# Mutating a nanobody against a PhiH1 repressor homolog

The target is a homolog of the phage PhiH1 repressor protein, from Halobacterium hubeiense.

Target sequence: MAERVPWLRPVDYDILEWLSRHDDVEEGFRVTPSTISANLDYHSRYISERTKKLAKAGFLYRLDGPKYRLTDLGRKLLDSNLSEDDVPPEPSPDSE

Starting nanobody, numbered sequentially along the chain: EVQLVESGGGLVQAGGSLRLSCVASGINSNLLAAAWYRQPPGNERDWVATINGDNIYYADSVKGRFTVSRDNAKNTLYLQMNSLEPEDTATYYCWDANSVIWGQGTLVTVSS

Predicted complex (target, then binder):
């Protein structure tokens, strides 16, 4: 990859790659964390936490409640097309 | 061409308020997933807030004092900053996830 995002975890790449494989088939494709969890070998709560952080950083859109799909930033990451200046700093966790 | 232009920065006394604007132009600059970041002098760029669809997220340091809003008709993102503190002094940047671009920044200086 041209640039790594140091705060991303393996689960984040799995989420992004899974979404990438499905959004090429259908424009406007978007899924819940439950659907992602059902297709990946990760706990649903963990998927929910990671998708939220990815959305805060702009790798995912969060639409129609808790539904997610890739942004162009997410696609650039998967295509190894992020430059150093494109890498967003890690968003802080919510205090909720 | 895709551009983000921030404005509204300036010098303000502690306790004061400012409203920043970020006007997006060009294809795919809909600000549906967009953020405000800030870079204090001599420091790293820090996350301030994100608006993503109907969801708005804030850093703890600004929660309750800053408000993000979006005007889709004007393709403009706003940051209303109230109860400003000297620690809020920074260059504020708008960022758009769809076009993957940063604005040039607008300087906010909060004097004690």
């Amino acid at each position: 990859m041209a640039e790594r995002v140091p705060w991303l975890r393996p689960v984040d790449y799995d989420i992004l790659e899974w979404l990438s494989r499905h959004d090429d088939v259908e424009e406007g494709f978007r899924v819940t964390p439950s659907t992602i969890s059902a297709n990946l070998d990760y706990h649903s709560r963990y998927i929910s936490e990671r998708t939220k952080k990815l959305a805060k950083a702009g790798f995912l859109y969060r639409l129609d409640g808790p539904k997610y799909r890739l942004t162009d930033l997410g696609r650039k990451l998967l295509d190894s097309n992020l430059s150093e200046d494109d890498v967003p700093p890690e968003p802080s966790p919510d205090s909720e | 061409e895709v551009q983000l232009v921030e404005s509204g920065g300036g010098l303000v006394q502690a306790g004061g308020s400012l409203r920043l604007s970020c006007v997006a132009s060009g294809i795919n600059s809909n600000l549906l997933a967009a953020a405000w970041y800030r870079q204090p002098p001599g420091n790293e760029r820090d996350w301030v807030a994100t608006i993503n669809g109907d969801n708005i997220y804030y850093a703890d340091s600004v929660k309750g004092r800053f408000t993000v809003s979006r005007d889709n008709a004007k393709n403009t993102l706003y940051l209303q900053m109230n109860s400003l503190e000297p620690e809020d002094t920074a260059t504020y940047y708008c960022w758009d996830a769809n076009s993957v671009i940063w604005g040039q920044g607008t300087l906010v200086t909060v004097s004690s």

All structures and effects on binding here are computed estimates, presumably sensible but never measured.

## CDR1 and CDR2 along the target's strand

The first mutant changes L to E at position 32, in the nanobody's CDR1, and the modelled interface is essentially unchanged. The leucine rests against Y61 and L63 on a strand of the target, while the glutamate keeps only Y61. Elsewhere, the nanobody's W95 gains the target's P88, and its A97 and V100 lose the target's T71 and D72. Position 32 evidently need not be hydrophobic. The starting design remains the template, the best design so far, on which each new mutant is built.

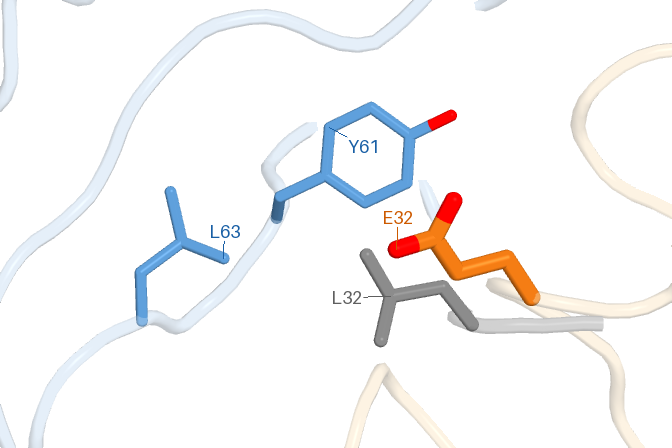
L to E at position 32 beside target Y61 and L63, with the old side chain in gray, the new one in orange and target residues in blue. The close-ups each come from a single predicted structure, whose polar contacts are dashed; the description keeps to bonds found in a majority of the models.

Next, T to R at position 50 in CDR2 is paired with N to D at position 98 in CDR3. The modelled interaction gets much weaker, and no reliable binding geometry emerges. In the template, T50 lies against the target's K56 and hydrogen-bonds to its backbone, while N98 hydrogen-bonds to the target's Y61. Arginine may be too long and too positive to sit beside that lysine, but either mutation could be responsible.

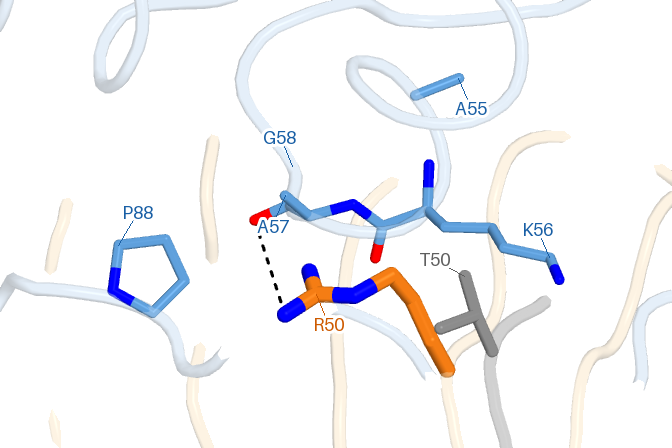
T to R at position 50, with target A55, K56, A57, G58 and P88.

With L to R at position 32, the modelled interface deteriorates. The nanobody can no longer be placed with confidence, so there are no new contacts to compare with leucine's packing on the target's Y61 and L63. Since glutamate is tolerated here, the trouble is probably arginine's positive charge or greater length, more than the loss of leucine.

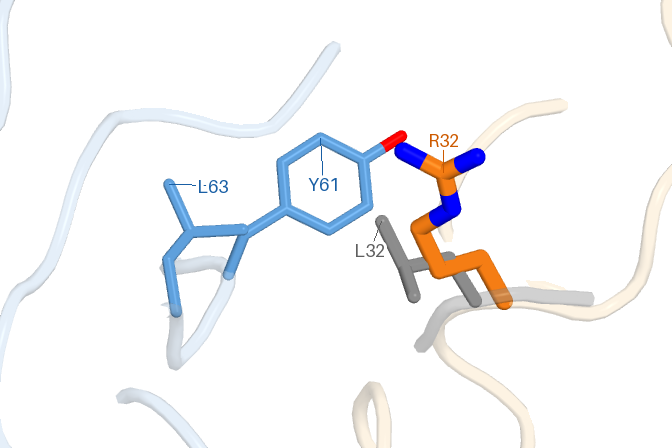
L to R at position 32, with target Y61 and L63.

Combining L to E at position 32 with G to P at position 53 makes the modelled interaction weaker. E32 only grazes the target's Y61 and R69. In CDR2, where glycine merely brushed the target's R62 and L63, proline packs against Y61 and L63. The neighbouring D54 gains contact with the target's L63 and a hydrogen bond to the backbone of D64, but also approaches D64's negative charge.

Meanwhile, the nanobody's N52 loses its packing on Y61 and its hydrogen bonds to the backbone of the target's A55 and L60. Because the glutamate alone is neutral, the likely cause is the rigid proline reshaping CDR2. The template stays as it is.

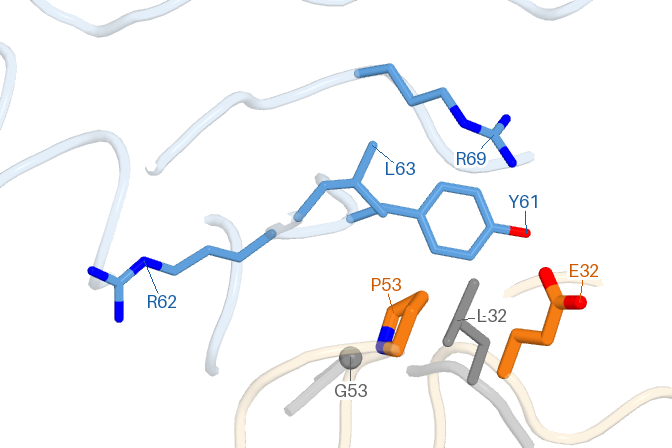
G to P at position 53 and L to E at position 32, with target Y61, R62, L63 and R69.

## Where the target's helix meets its strand

The modelled interface deteriorates sharply with Y to K at position 57, in CDR2. The tyrosine lies against K52 and K56 on a target helix and hydrogen-bonds to R62 on the strand. The lysine mutant has no dependable pose. An aromatic ring can pack on the hydrocarbon stems of lysines while its hydroxyl engages an arginine, whereas a lysine probably just adds positive charge to an already positive patch.

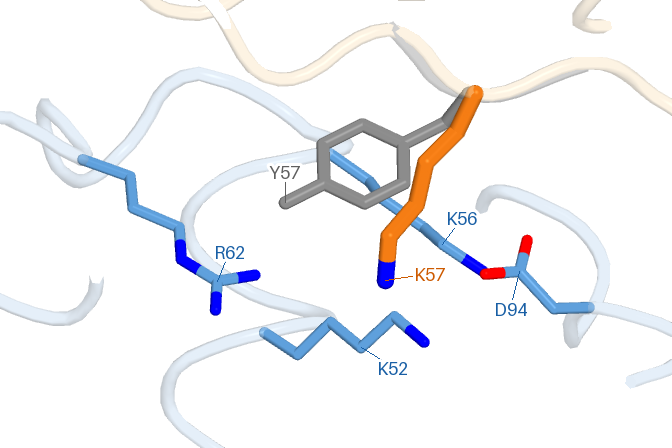
Y to K at position 57, overlaid on the template's pose, with target K52, K56, R62 and D94.

Another mutant joins L to E at position 32 with A to V at position 33, and the modelled interaction gets much stronger. Both CDR1 residues touch the target's Y61, as their predecessors did. The contact with L63 disappears, and the shifts at the nanobody's W95, A97 and V100 repeat those seen with the glutamate alone. Its N98 also loses the hydrogen bond to Y61.

Since E32 by itself changes little, the gain points to V33, at least in this background. The contacts alone do not explain its size, though valine's extra methyl groups plausibly fit more snugly against the tyrosine ring. This double mutant becomes the template.

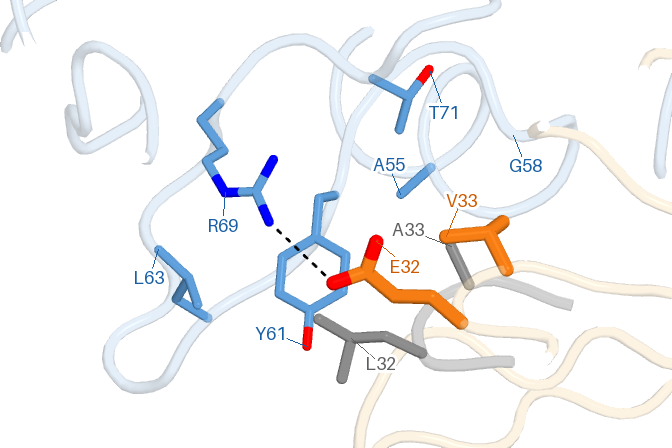
L to E at position 32 and A to V at position 33, with target A55, G58, Y61, L63, R69 and T71.

V to A at position 33, together with G to E at position 53, leaves the modelled interaction weaker. A33 still touches the target's Y61, and E53 packs on Y61 and L63, where glycine had only skimmed Y61. The nanobody's N55 gains a hydrogen bond to the backbone of the target's R62, and N98 recovers its bond to Y61, but E32 leaves that ring. Giving up the valine could account for the decline, although the effect of E53 is not separated from it. Additional hydrogen bonds do not guarantee a better design.

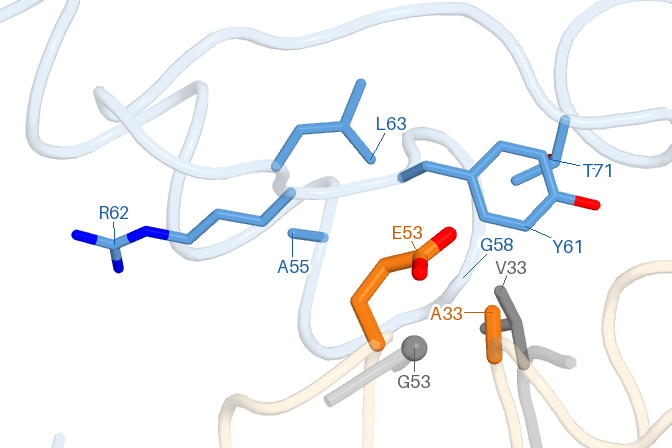
V to A at position 33 and G to E at position 53, with target A55, G58, Y61, R62, L63 and T71.

Changing N to E at position 52 makes the modelled interaction far weaker, and the complex no longer settles into a trustworthy arrangement. In the template, this CDR2 asparagine hydrogen-bonds to the backbone of the target's A55, L60 and R62 and packs against Y61 and R62. Its amide can both donate and accept hydrogen bonds. Glutamate is longer and its side chain cannot donate, so it probably fails to match those backbone groups.

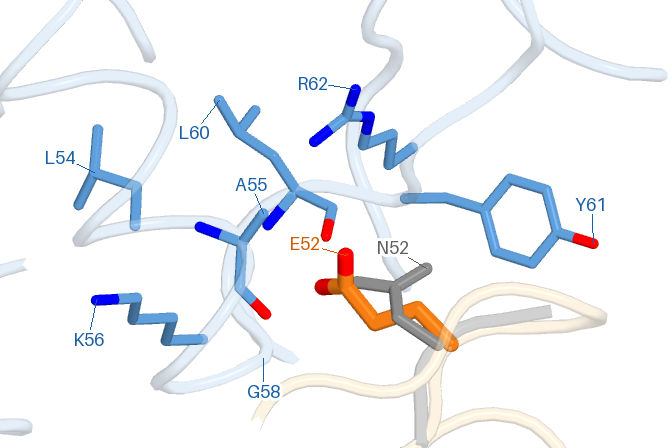
N to E at position 52, overlaid on the template's pose, with target L54, A55, K56, G58, L60, Y61 and R62.

After N to S at position 55, also in CDR2, the modelled interface holds about steady. Asparagine packs against the target's R62, which the shorter serine hardly reaches. Farther away, the nanobody's W102 loses its hydrogen bond to the backbone of the target's D85. Neither contact seems essential, but the serine brings no clear benefit and the template keeps N55.

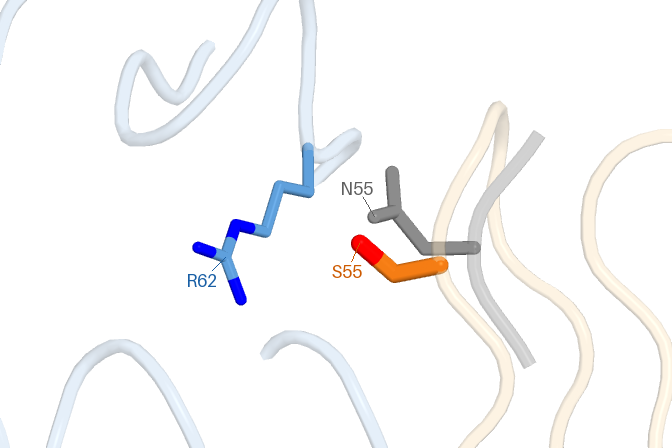
N to S at position 55, with target R62.

V to F at position 33 and Y to E at position 57 together cause a severe deterioration of the modelled interface. No convincing pose remains. Phenylalanine may be too large for the space valine fills beside the target's Y61. Glutamate might seem a good partner for the target's K52, K56 and R62, but it lacks the ring that tyrosine lays against the lysines. This mutant cannot tell the two explanations apart.

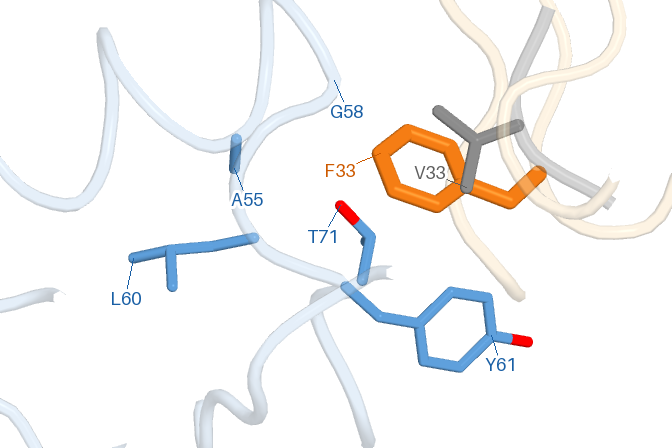
V to F at position 33, with target A55, G58, L60, Y61 and T71.

When N to D at position 52 accompanies Y to E at position 57, the modelled interaction again gets much weaker, and the nanobody's placement is uncertain. Aspartate is nearly the same shape as asparagine, but lacks the amide hydrogens suited to bonding with the target's backbone carbonyls. The tyrosine's packing on the target's K52 and K56 is removed too. Neither mutation can be blamed alone, but adding negative charge opposite this basic patch does not make up for what is lost.

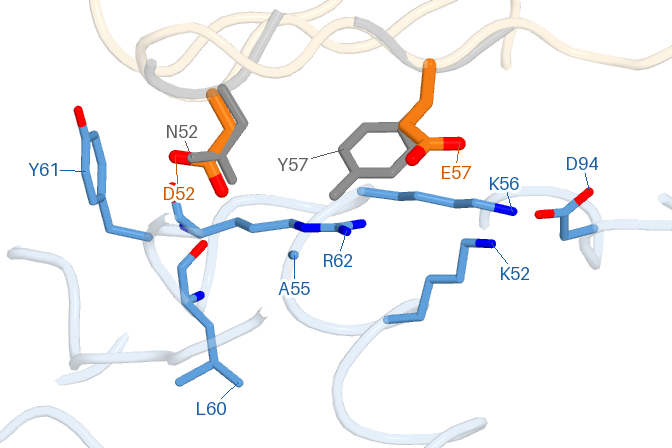
N to D at position 52 and Y to E at position 57, overlaid on the template's pose, with target K52, A55, K56, L60, Y61, R62 and D94.

## CDR3 and the CDR2 face

With W to S at position 95, at the base of CDR3, the modelled interface deteriorates greatly. The template's tryptophan packs against the target's L73 and P88, bridging a helix and the C-terminal tail. The serine mutant yields no credible complex. A small polar side chain presumably leaves this hydrophobic patch uncovered, and it may also give CDR3 less support.

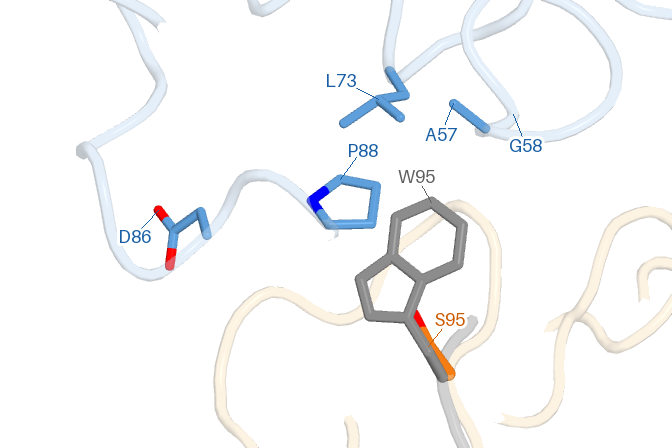
W to S at position 95, overlaid on the template's pose, with target A57, G58, L73, D86 and P88.

G to I at position 53 makes the modelled interaction stronger. Isoleucine packs against the target's Y61, which glycine scarcely reached, and the nanobody's N55 gains a hydrogen bond to the backbone of the target's R62.

Proline and glutamate at this position also reached Y61, in mutants that fared worse and carried another mutation, so touching the ring is not sufficient. Isoleucine probably helps by adding nonpolar surface while leaving the N52 hydrogen bonds in place. This mutant becomes the template, carrying E32, V33 and I53.

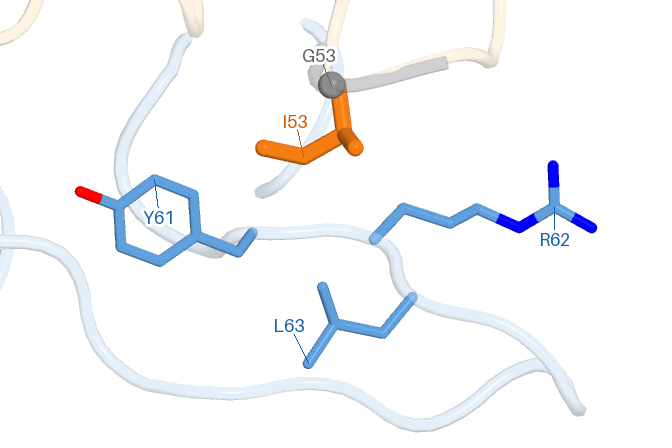
G to I at position 53, with target Y61, R62 and L63.

For Y to R at position 57, the modelled interaction is much weaker, with no well-defined pose. Arginine has a flat end group and can form hydrogen bonds, yet it does not replace tyrosine against the target's K52, K56 and R62. Charge repulsion may contribute, as with lysine. What all the replacements tried here share, however, is the loss of the aromatic ring and its hydroxyl.

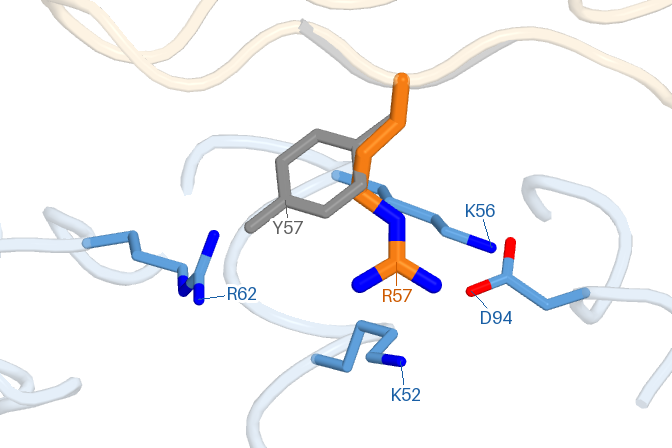
Y to R at position 57, overlaid on the template's pose, with target K52, K56, R62 and D94.

Replacing N with Y at position 52 brings a steep deterioration of the modelled interface, and the binding mode becomes unclear. Tyrosine is probably too bulky for the spot where asparagine meets the backbone of the target's A55, L60 and R62. Taken with the acidic replacements, this suggests that the site needs both the size and the hydrogen-bonding pattern of a short amide.

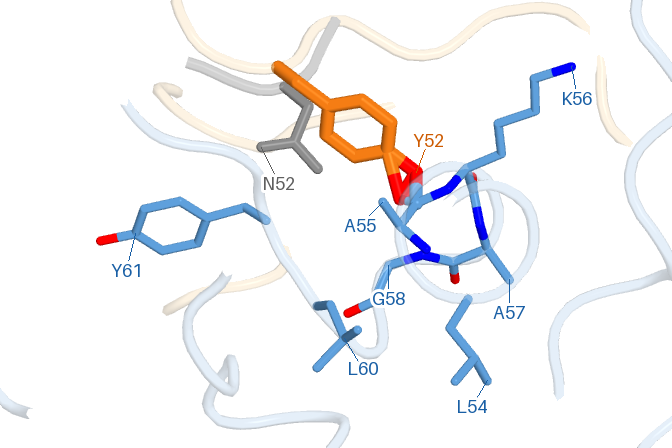
N to Y at position 52, with target L54, A55, K56, A57, G58, L60 and Y61.

A mutant with T to F at position 50 and Y to L at position 57 has a far weaker modelled interaction and cannot be positioned reliably. Phenylalanine adds bulk and removes the hydroxyl suited to bonding with the backbone of the target's K56. Leucine is hydrophobic, but offers neither tyrosine's flat ring nor a hydrogen bond to the target's R62. Either loss could explain the result, and the template is unchanged.

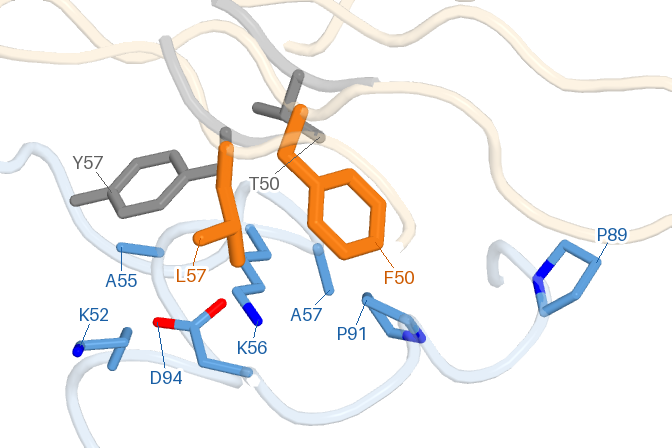
T to F at position 50 and Y to L at position 57, overlaid on the template's pose, with target K52, A55, K56, A57, P89, P91 and D94.

## The whole interface

The best design carries L to E at position 32, A to V at position 33 and G to I at position 53. Its interface is confidently predicted, and its modelled interaction is much stronger than that of the starting nanobody.

Final sequence: EVQLVESGGGLVQAGGSLRLSCVASGINSNLEVAAWYRQPPGNERDWVATINIDNIYYADSVKGRFTVSRDNAKNTLYLQMNSLEPEDTATYYCWDANSVIWGQGTLVTVSS

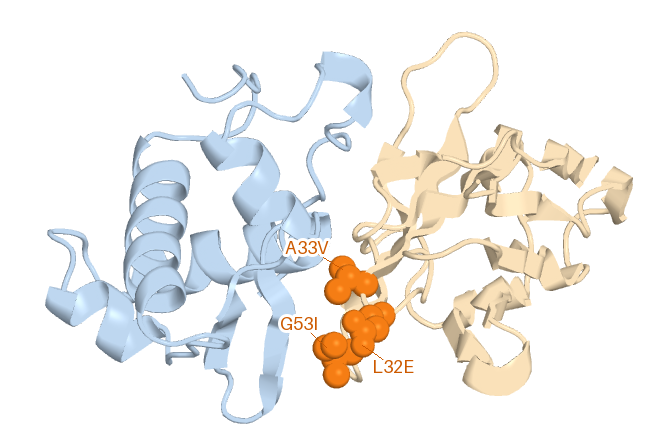
The final complex, with the target in pale blue, the nanobody in pale orange and the side chains that differ from the start as orange spheres.

The predictions favor medium-sized, branched hydrophobic side chains against the target's Y61, supplied by the nanobody's V33 and I53. They also favor keeping a short amide at position 52 for the target's backbone, tyrosine at 57 for its K52, K56 and R62, and tryptophan at 95 for its L73 and P88. The small hydroxyl-bearing T50 appears worth keeping, though it is only changed in double mutants.

The nanobody's framework residues Y37, W47, D60 and W102 contact the target's C-terminal tail, but their importance is untested. Positions 32 and 55 allow some variation, tolerating glutamate and serine respectively.

The predictions argue against arginine at 32, proline at 53, acidic or bulky residues at 52, and a small polar residue at 95. They also discourage trading Y57 for a charged side chain, even when the target's nearby charges seem to invite one.